The target is an ArsR family transcriptional regulator from Sphingomonas: MLPKPVQAARLFAVLADPTRLSLLITLRSGPGRPIARLAASAGMSRQAVSKHLRILEDAGLVTAERLGRETHYKSRPGALDAARRTLDAIAGDWAALRPPPAA

The starting design is an 81-residue minibinder: HFPEFSPAVRARVLRRVRQIAAAFRHLSRRLDRAGRRLERAPSEEIEREDASIARELKGVLASLLSLFDDDREEKRRIARQ

The predicted pose of the binder on its target:
């Protein structure tokens, strides 16, 4: 398992992209959507959108489901709460790396 | 993105999206820098840096969740027409 500061940095990098945030907002509510619909809404190629969706999926922010020949994506419930808890632990990990206070 | 929104609403949403993305990029850089300085910084400075990062993160996450809520409300308003 990766150290928590490394996990936090990776999550920040995933969210530090306007396209990925726009996709997250689009997917947060409503049913799952096929890649073609997301690409049309974004004004992007299907390949470009698929790359961003894979990054979001690998980070645990969206899920994919195959329906027939199409892959549909939707937001994972509670993903942002999990991200918050991960990042709140940053101080805990860094405190463990600091010298203990004089006793 | 967001072709269902009016041009003014869409522009405002995209501006907020860009601001939030930039804030996450700044946090990523802060985290990397803090990790590299751990050995040399006094304990008080490290504790202040951790608290400052946590406060910035709380603010950025609150902004993102507010944007999600505003987006949902706008979509509901459009659907009610």
């Amino acid at each position: 398992m990766l150290p928590k500061p490394v996990q936090a940095a990776r999550l920040f990098a995933v969210l530090a992209d306007p396209t990925r945030l726009s996709l997250l907002i689009t997917l947060r509510s409503g049913p799952g959507r096929p890649i073609a619909r997301l690409a049309a809404s974004a004004g992007m190629s299907r390949q470009a959108v698929s790359k961003h969706l894979r990054i979001l999926e690998d980070a645990g922010l969206v899920t994919a489901e195959r329906l027939g020949r199409e892959t549909h994506y939707k937001s994972r419930p509670g993903a942002l709460d999990a991200a918050r808890r991960t990042l709140d632990a940053i101080a805990g990990d860094w405190a463990a790396l600091r010298p203990p206070p004089a006793a | 993105h967001f072709p269902e929104f009016s041009p003014a609403v869409r522009a405002r949403v995209l501006r907020r999206v860009r601001q939030i993305a930039a804030a996450f990029r700044h946090l990523s850089r802060r985290l990397d820098r803090a990790g590299r300085r751990l050995e040399r910084a006094p304990s008080e400075e490290i504790e202040r840096e951790d608290a400052s990062i946590a406060r910035e993160l709380k603010g950025v996450l609150a902004s993102l969740l507010s944007l999600f809520d505003d987006d949902r409300e706008e979509k509901r308003r459009i659907a009610r027409q």

The site is mostly helical, with nonpolar target residues such as Phe12, Pro18, Leu21, Ile25 and Leu87 alongside charged ones such as Arg28. The binder covers it with two helices and an N-terminal loop. All structures and binding outcomes here come from computation, not experiment.

## Candidate 1: F68I

Does F68I give the target a stronger partner than the starting design?

Result: Yes, a stronger one is predicted. In binder helix 2, isoleucine keeps phenylalanine's contacts with target Ile25 and Arg28 but leaves Leu80. Binder Leu64 now reaches target Ile25, and binder Asp71 hydrogen-bonds to target Ser29, so the smaller side chain may let the helix settle closer. F68I is carried forward.

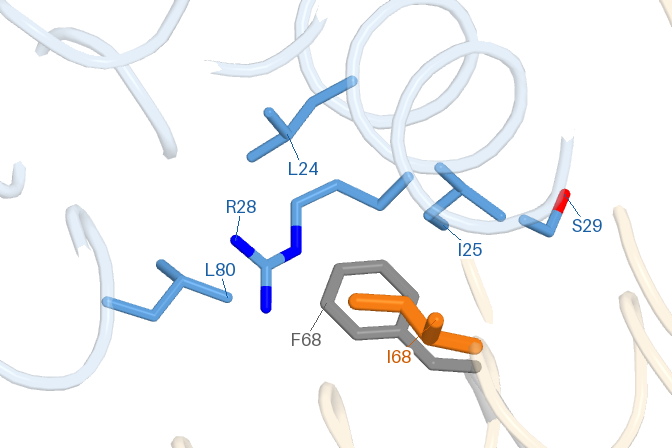
F68I near target Ile25, Arg28 and Leu80, with the old side chain gray, the new one orange and target residues blue. Throughout, dashed lines are the polar contacts of just the one model drawn; a bond that most other predictions lack is treated as absent in the text.

## Candidate 2: V17Y

Is V17Y worth making?

Result: Probably not; binding is predicted to fall sharply. Valine in binder helix 1 rests against target Pro18 and Leu21, whereas tyrosine meets Ser22 and Ile25. The ring may crowd binder His1, which loses contacts including its backbone hydrogen bond to target Ser41.

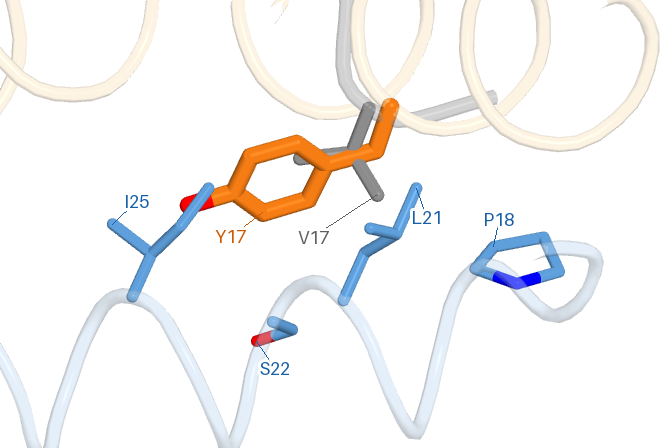
V17Y with target Pro18, Leu21, Ser22 and Ile25.

## Candidate 3: H1M

Is H1M deleterious to binding?

Result: No, it is predicted to be advantageous. Like histidine, methionine in the binder's loop touches target Ser22, Leu23 and Ala42 and shares a backbone hydrogen bond with Ser41. These unchanged contacts do not explain the gain, though a flexible nonpolar chain may fit better. H1M joins F68I in the best design so far.

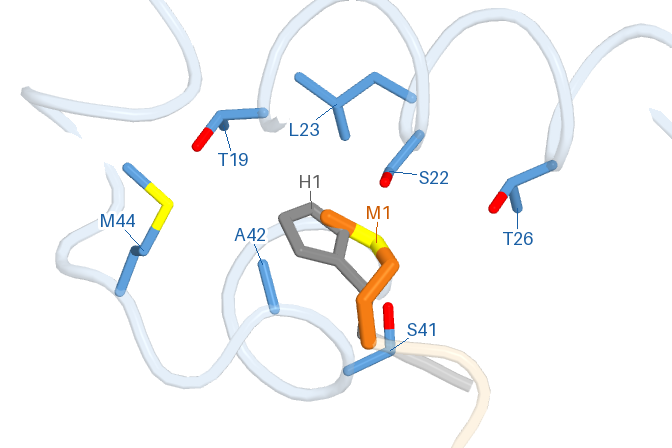
H1M with target Ser22, Leu23, Ser41 and Ala42.

## Candidate 4: R72K

Could R72K weaken the interaction?

Result: Unlikely; it is expected to stay similar. Lysine in binder helix 2 still touches target Ser29 but lacks arginine's hydrogen bond to the target Arg28 backbone, suggesting that bond adds little. The binder keeps Arg72.

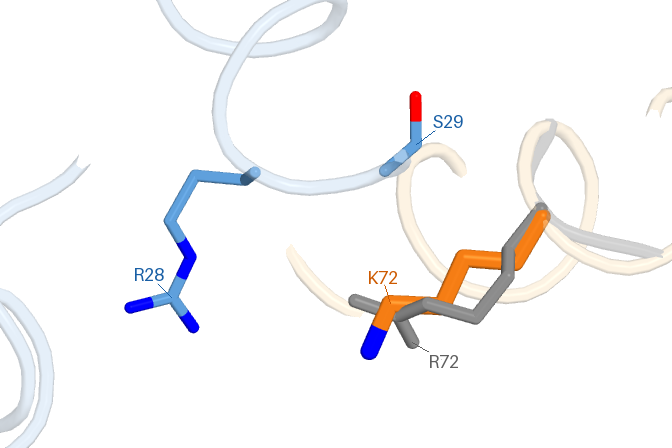
R72K with target Arg28 and Ser29.

## Candidate 5: K58A

Does K58A make a stronger partner than the best design so far?

Result: No, a weaker one is predicted. Lysine in binder helix 2 lies along target Leu87 and forms salt bridges with Asp88 and Asp93. Alanine only grazes Leu87 and cannot pair with either acid, which probably accounts for the loss.

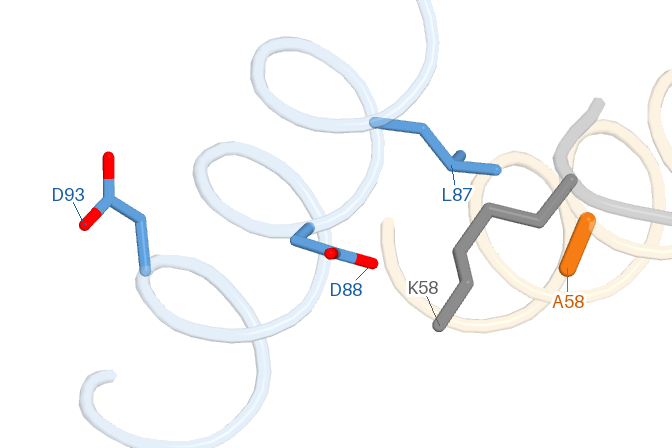
K58A with target Leu87, Asp88 and Asp93.

## Candidate 6: A21R

Would A21R be worthwhile?

Result: Probably not; a large fall in binding is predicted. Alanine in binder helix 1 sits against target Ala16 and Pro18. With arginine, the binder docks differently, and the new side chain forms a salt bridge with target Asp88. The original arrangement likely has no room for it.

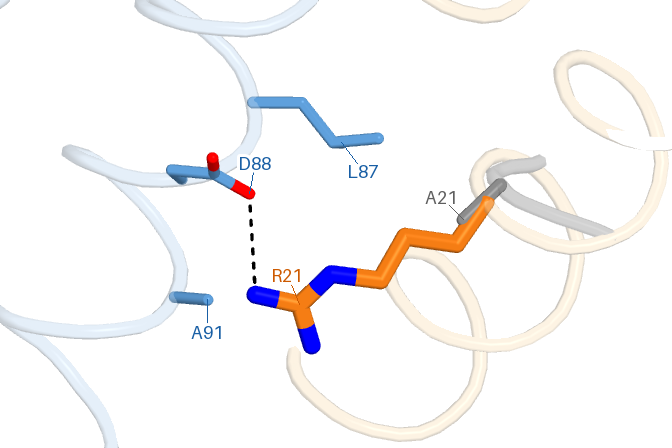
A21R with target Leu87, Asp88 and Ala91, the old binder laid onto the new pose.

## Candidate 7: E39M

Is E39M deleterious to binding?

Result: Yes, severely so in the prediction. Both side chains touch target Pro3 from binder helix 1, so the local contact does not explain the drop. Elsewhere, binder helix 2 loses contacts with target Pro5 and Ala91, and binder Arg72 approaches the like charge of target Arg28.

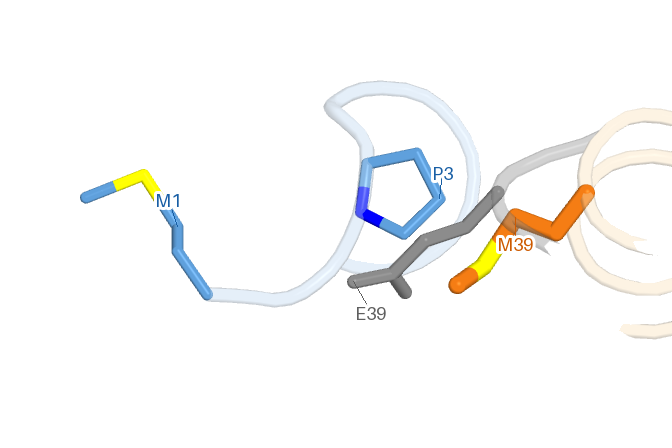
E39M with target Met1 and Pro3.

## Candidate 8: D32N

Could D32N weaken the interaction?

Result: Unlikely; computed binding stays about the same. Aspartate and asparagine in binder helix 1 both merely brush target Val6 and Ala9, so the charge seems unimportant here. The change is not kept.

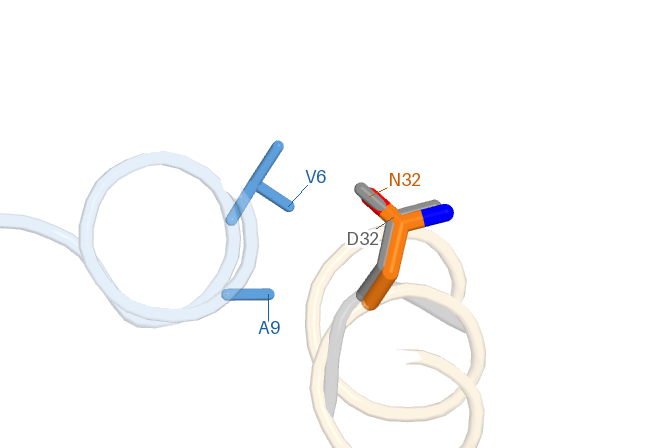
D32N with target Val6 and Ala9.

## Candidate 9: I68T

Does I68T give the target a stronger partner?

Result: No, a far weaker one is predicted. Threonine retains isoleucine's contacts with target Ile25 and Arg28 and adds a hydrogen bond to the latter, but several distant contacts disappear. With isoleucine also ahead of phenylalanine, this position appears to prefer a medium-sized nonpolar side chain.

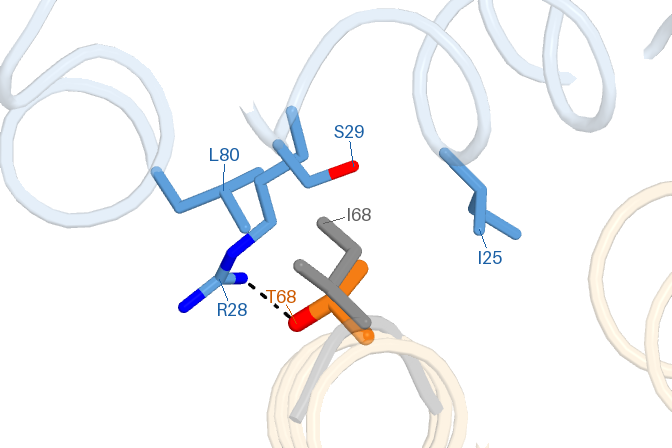
I68T with target Ile25, Arg28, Ser29 and Leu80.

## Candidate 10: A21L

What about A21L, is it worth it?

Result: Probably not; predicted binding drops steeply. Leucine adds target Asp17 and Leu21 to alanine's contacts, but the binder shifts and its loop loses its hold on target Ser41. As with arginine, the likely problem is bulk.

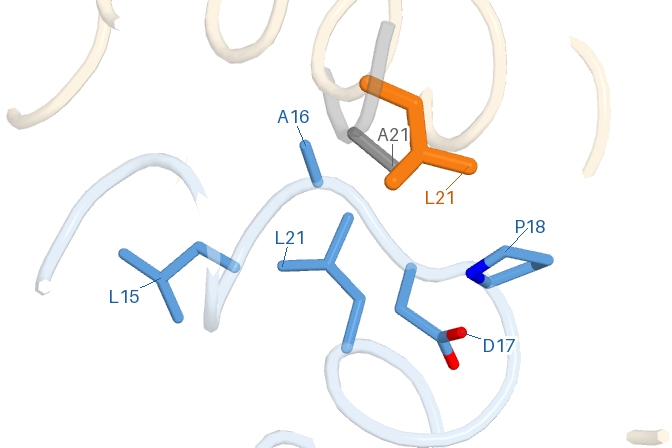
A21L with target Ala16, Asp17, Pro18 and Leu21.

## Candidate 11: S28A

Is S28A deleterious to binding?

Result: Yes, it is predicted to be. Serine in binder helix 1 meets target Ala9, Phe12 and Ala13, while alanine reaches only Phe12. The hydroxyl may help fill the space against this target helix.

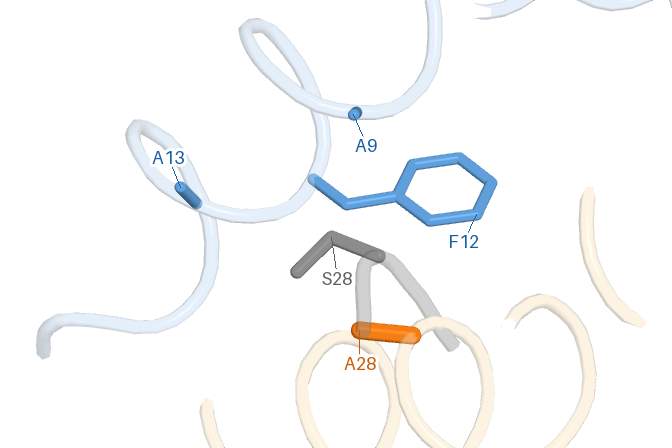
S28A with target Ala9, Phe12 and Ala13.

## Candidate 12: R25L

Could R25L weaken the interaction?

Result: Unlikely; similar binding is expected. Leucine in binder helix 1 stays against target Ala16 but cannot make arginine's hydrogen bond to its backbone. That bond may be dispensable, or offset by binder Leu61 newly touching target Phe12. The binder keeps Arg25.

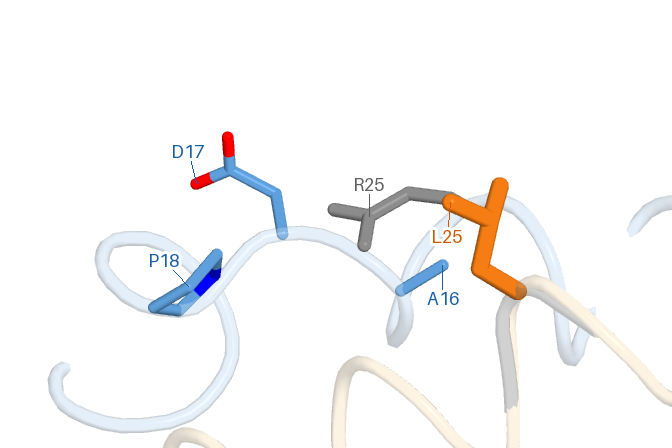
R25L with target Ala16, Asp17 and Pro18.

## Candidate 13: L31I

Does L31I make a stronger partner than the best design so far?

Result: No, a much weaker one, as modelled. Leucine in binder helix 1 nestles among target Pro5, Ala8 and Ala9; isoleucine touches Phe12 instead. Binder Ser28 also loses target Ala9 and Ala13. Branching nearer the backbone may spoil the fit between the helices.

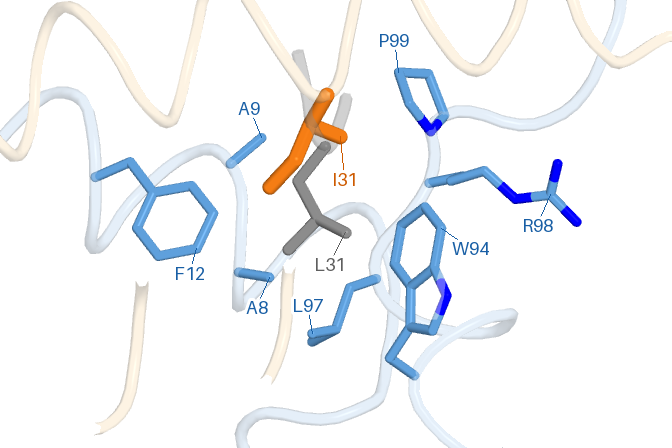
L31I with target Ala8, Ala9, Phe12 and Trp94.

## Candidate 14: A51I

Is A51I worth making?

Result: Not for binding; no real difference is expected. Alanine in binder helix 2 contacts target Ala91, and isoleucine contacts Arg98 instead, apparently an even trade. The change is not kept.

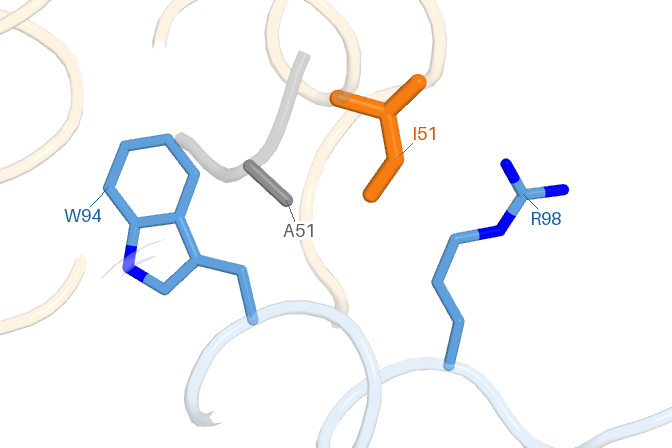
A51I with target Trp94 and Arg98, the old binder laid onto the new pose.

## Candidate 15: L64V

Is L64V deleterious to binding?

Result: Yes, the predicted loss is large. Leucine in binder helix 2 presses against target Leu21 and Ile25, whereas valine only skims Leu80. Valine is probably too short to reach this nonpolar patch.

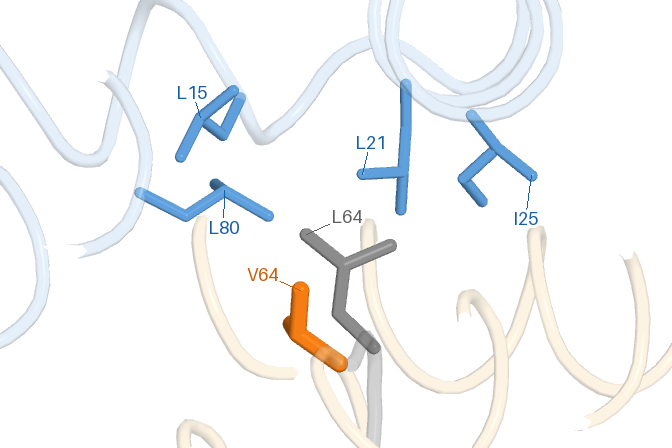
L64V with target Leu21, Ile25 and Leu80.

## Candidate 16: L65G

Could L65G weaken the interaction?

Result: Yes, it is predicted to weaken it greatly. Leucine in binder helix 2 covers target Leu80. Glycine makes only faint contact with target Arg84, and the binder shifts. Lost packing and a more flexible helix may both contribute.

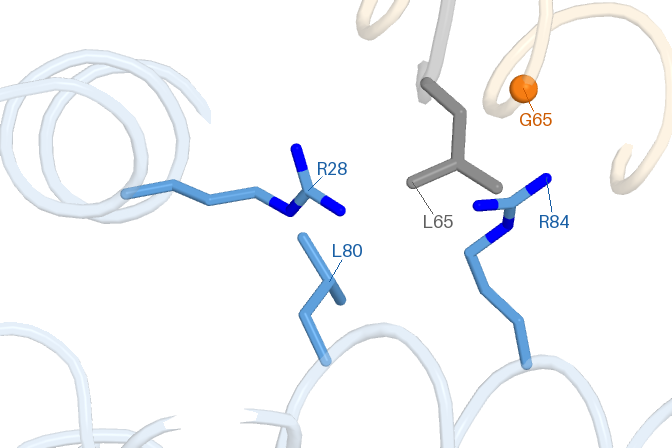
L65G with target Arg28, Leu80 and Arg84.

## Which design ranks highest?

The best design carries F68I and H1M and is predicted to bind far better than the start: MFPEFSPAVRARVLRRVRQIAAAFRHLSRRLDRAGRRLERAPSEEIEREDASIARELKGVLASLLSLIDDDREEKRRIARQ

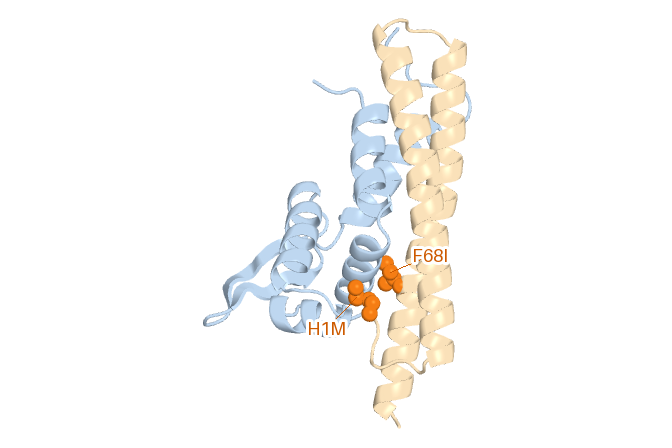
The final complex, with the target pale blue, the binder pale orange and the side chains changed by H1M and F68I as orange spheres.

## What does this target want from a binder?

The predictions favor a closely fitted, largely nonpolar interface. On binder helix 2, that means leucine at 64 and 65 and isoleucine at 68, facing target Leu21, Ile25 and Leu80, with binder Lys58 pairing with target Asp88 and Asp93. On binder helix 1, they favor compact Val17 and Ala21 against target Pro18, and binder Ser28 and Leu31 around target Ala9. Methionine does better than histidine at binder position 1, and glutamate better than methionine at 39, though the contacts explain neither.

Binder positions 25, 32, 51 and 72 each tolerate the one change tried. The predictions argue against bulk at 17 or 21, isoleucine at 31, polar threonine at 68, and shorter side chains at 28, 58, 64 or 65.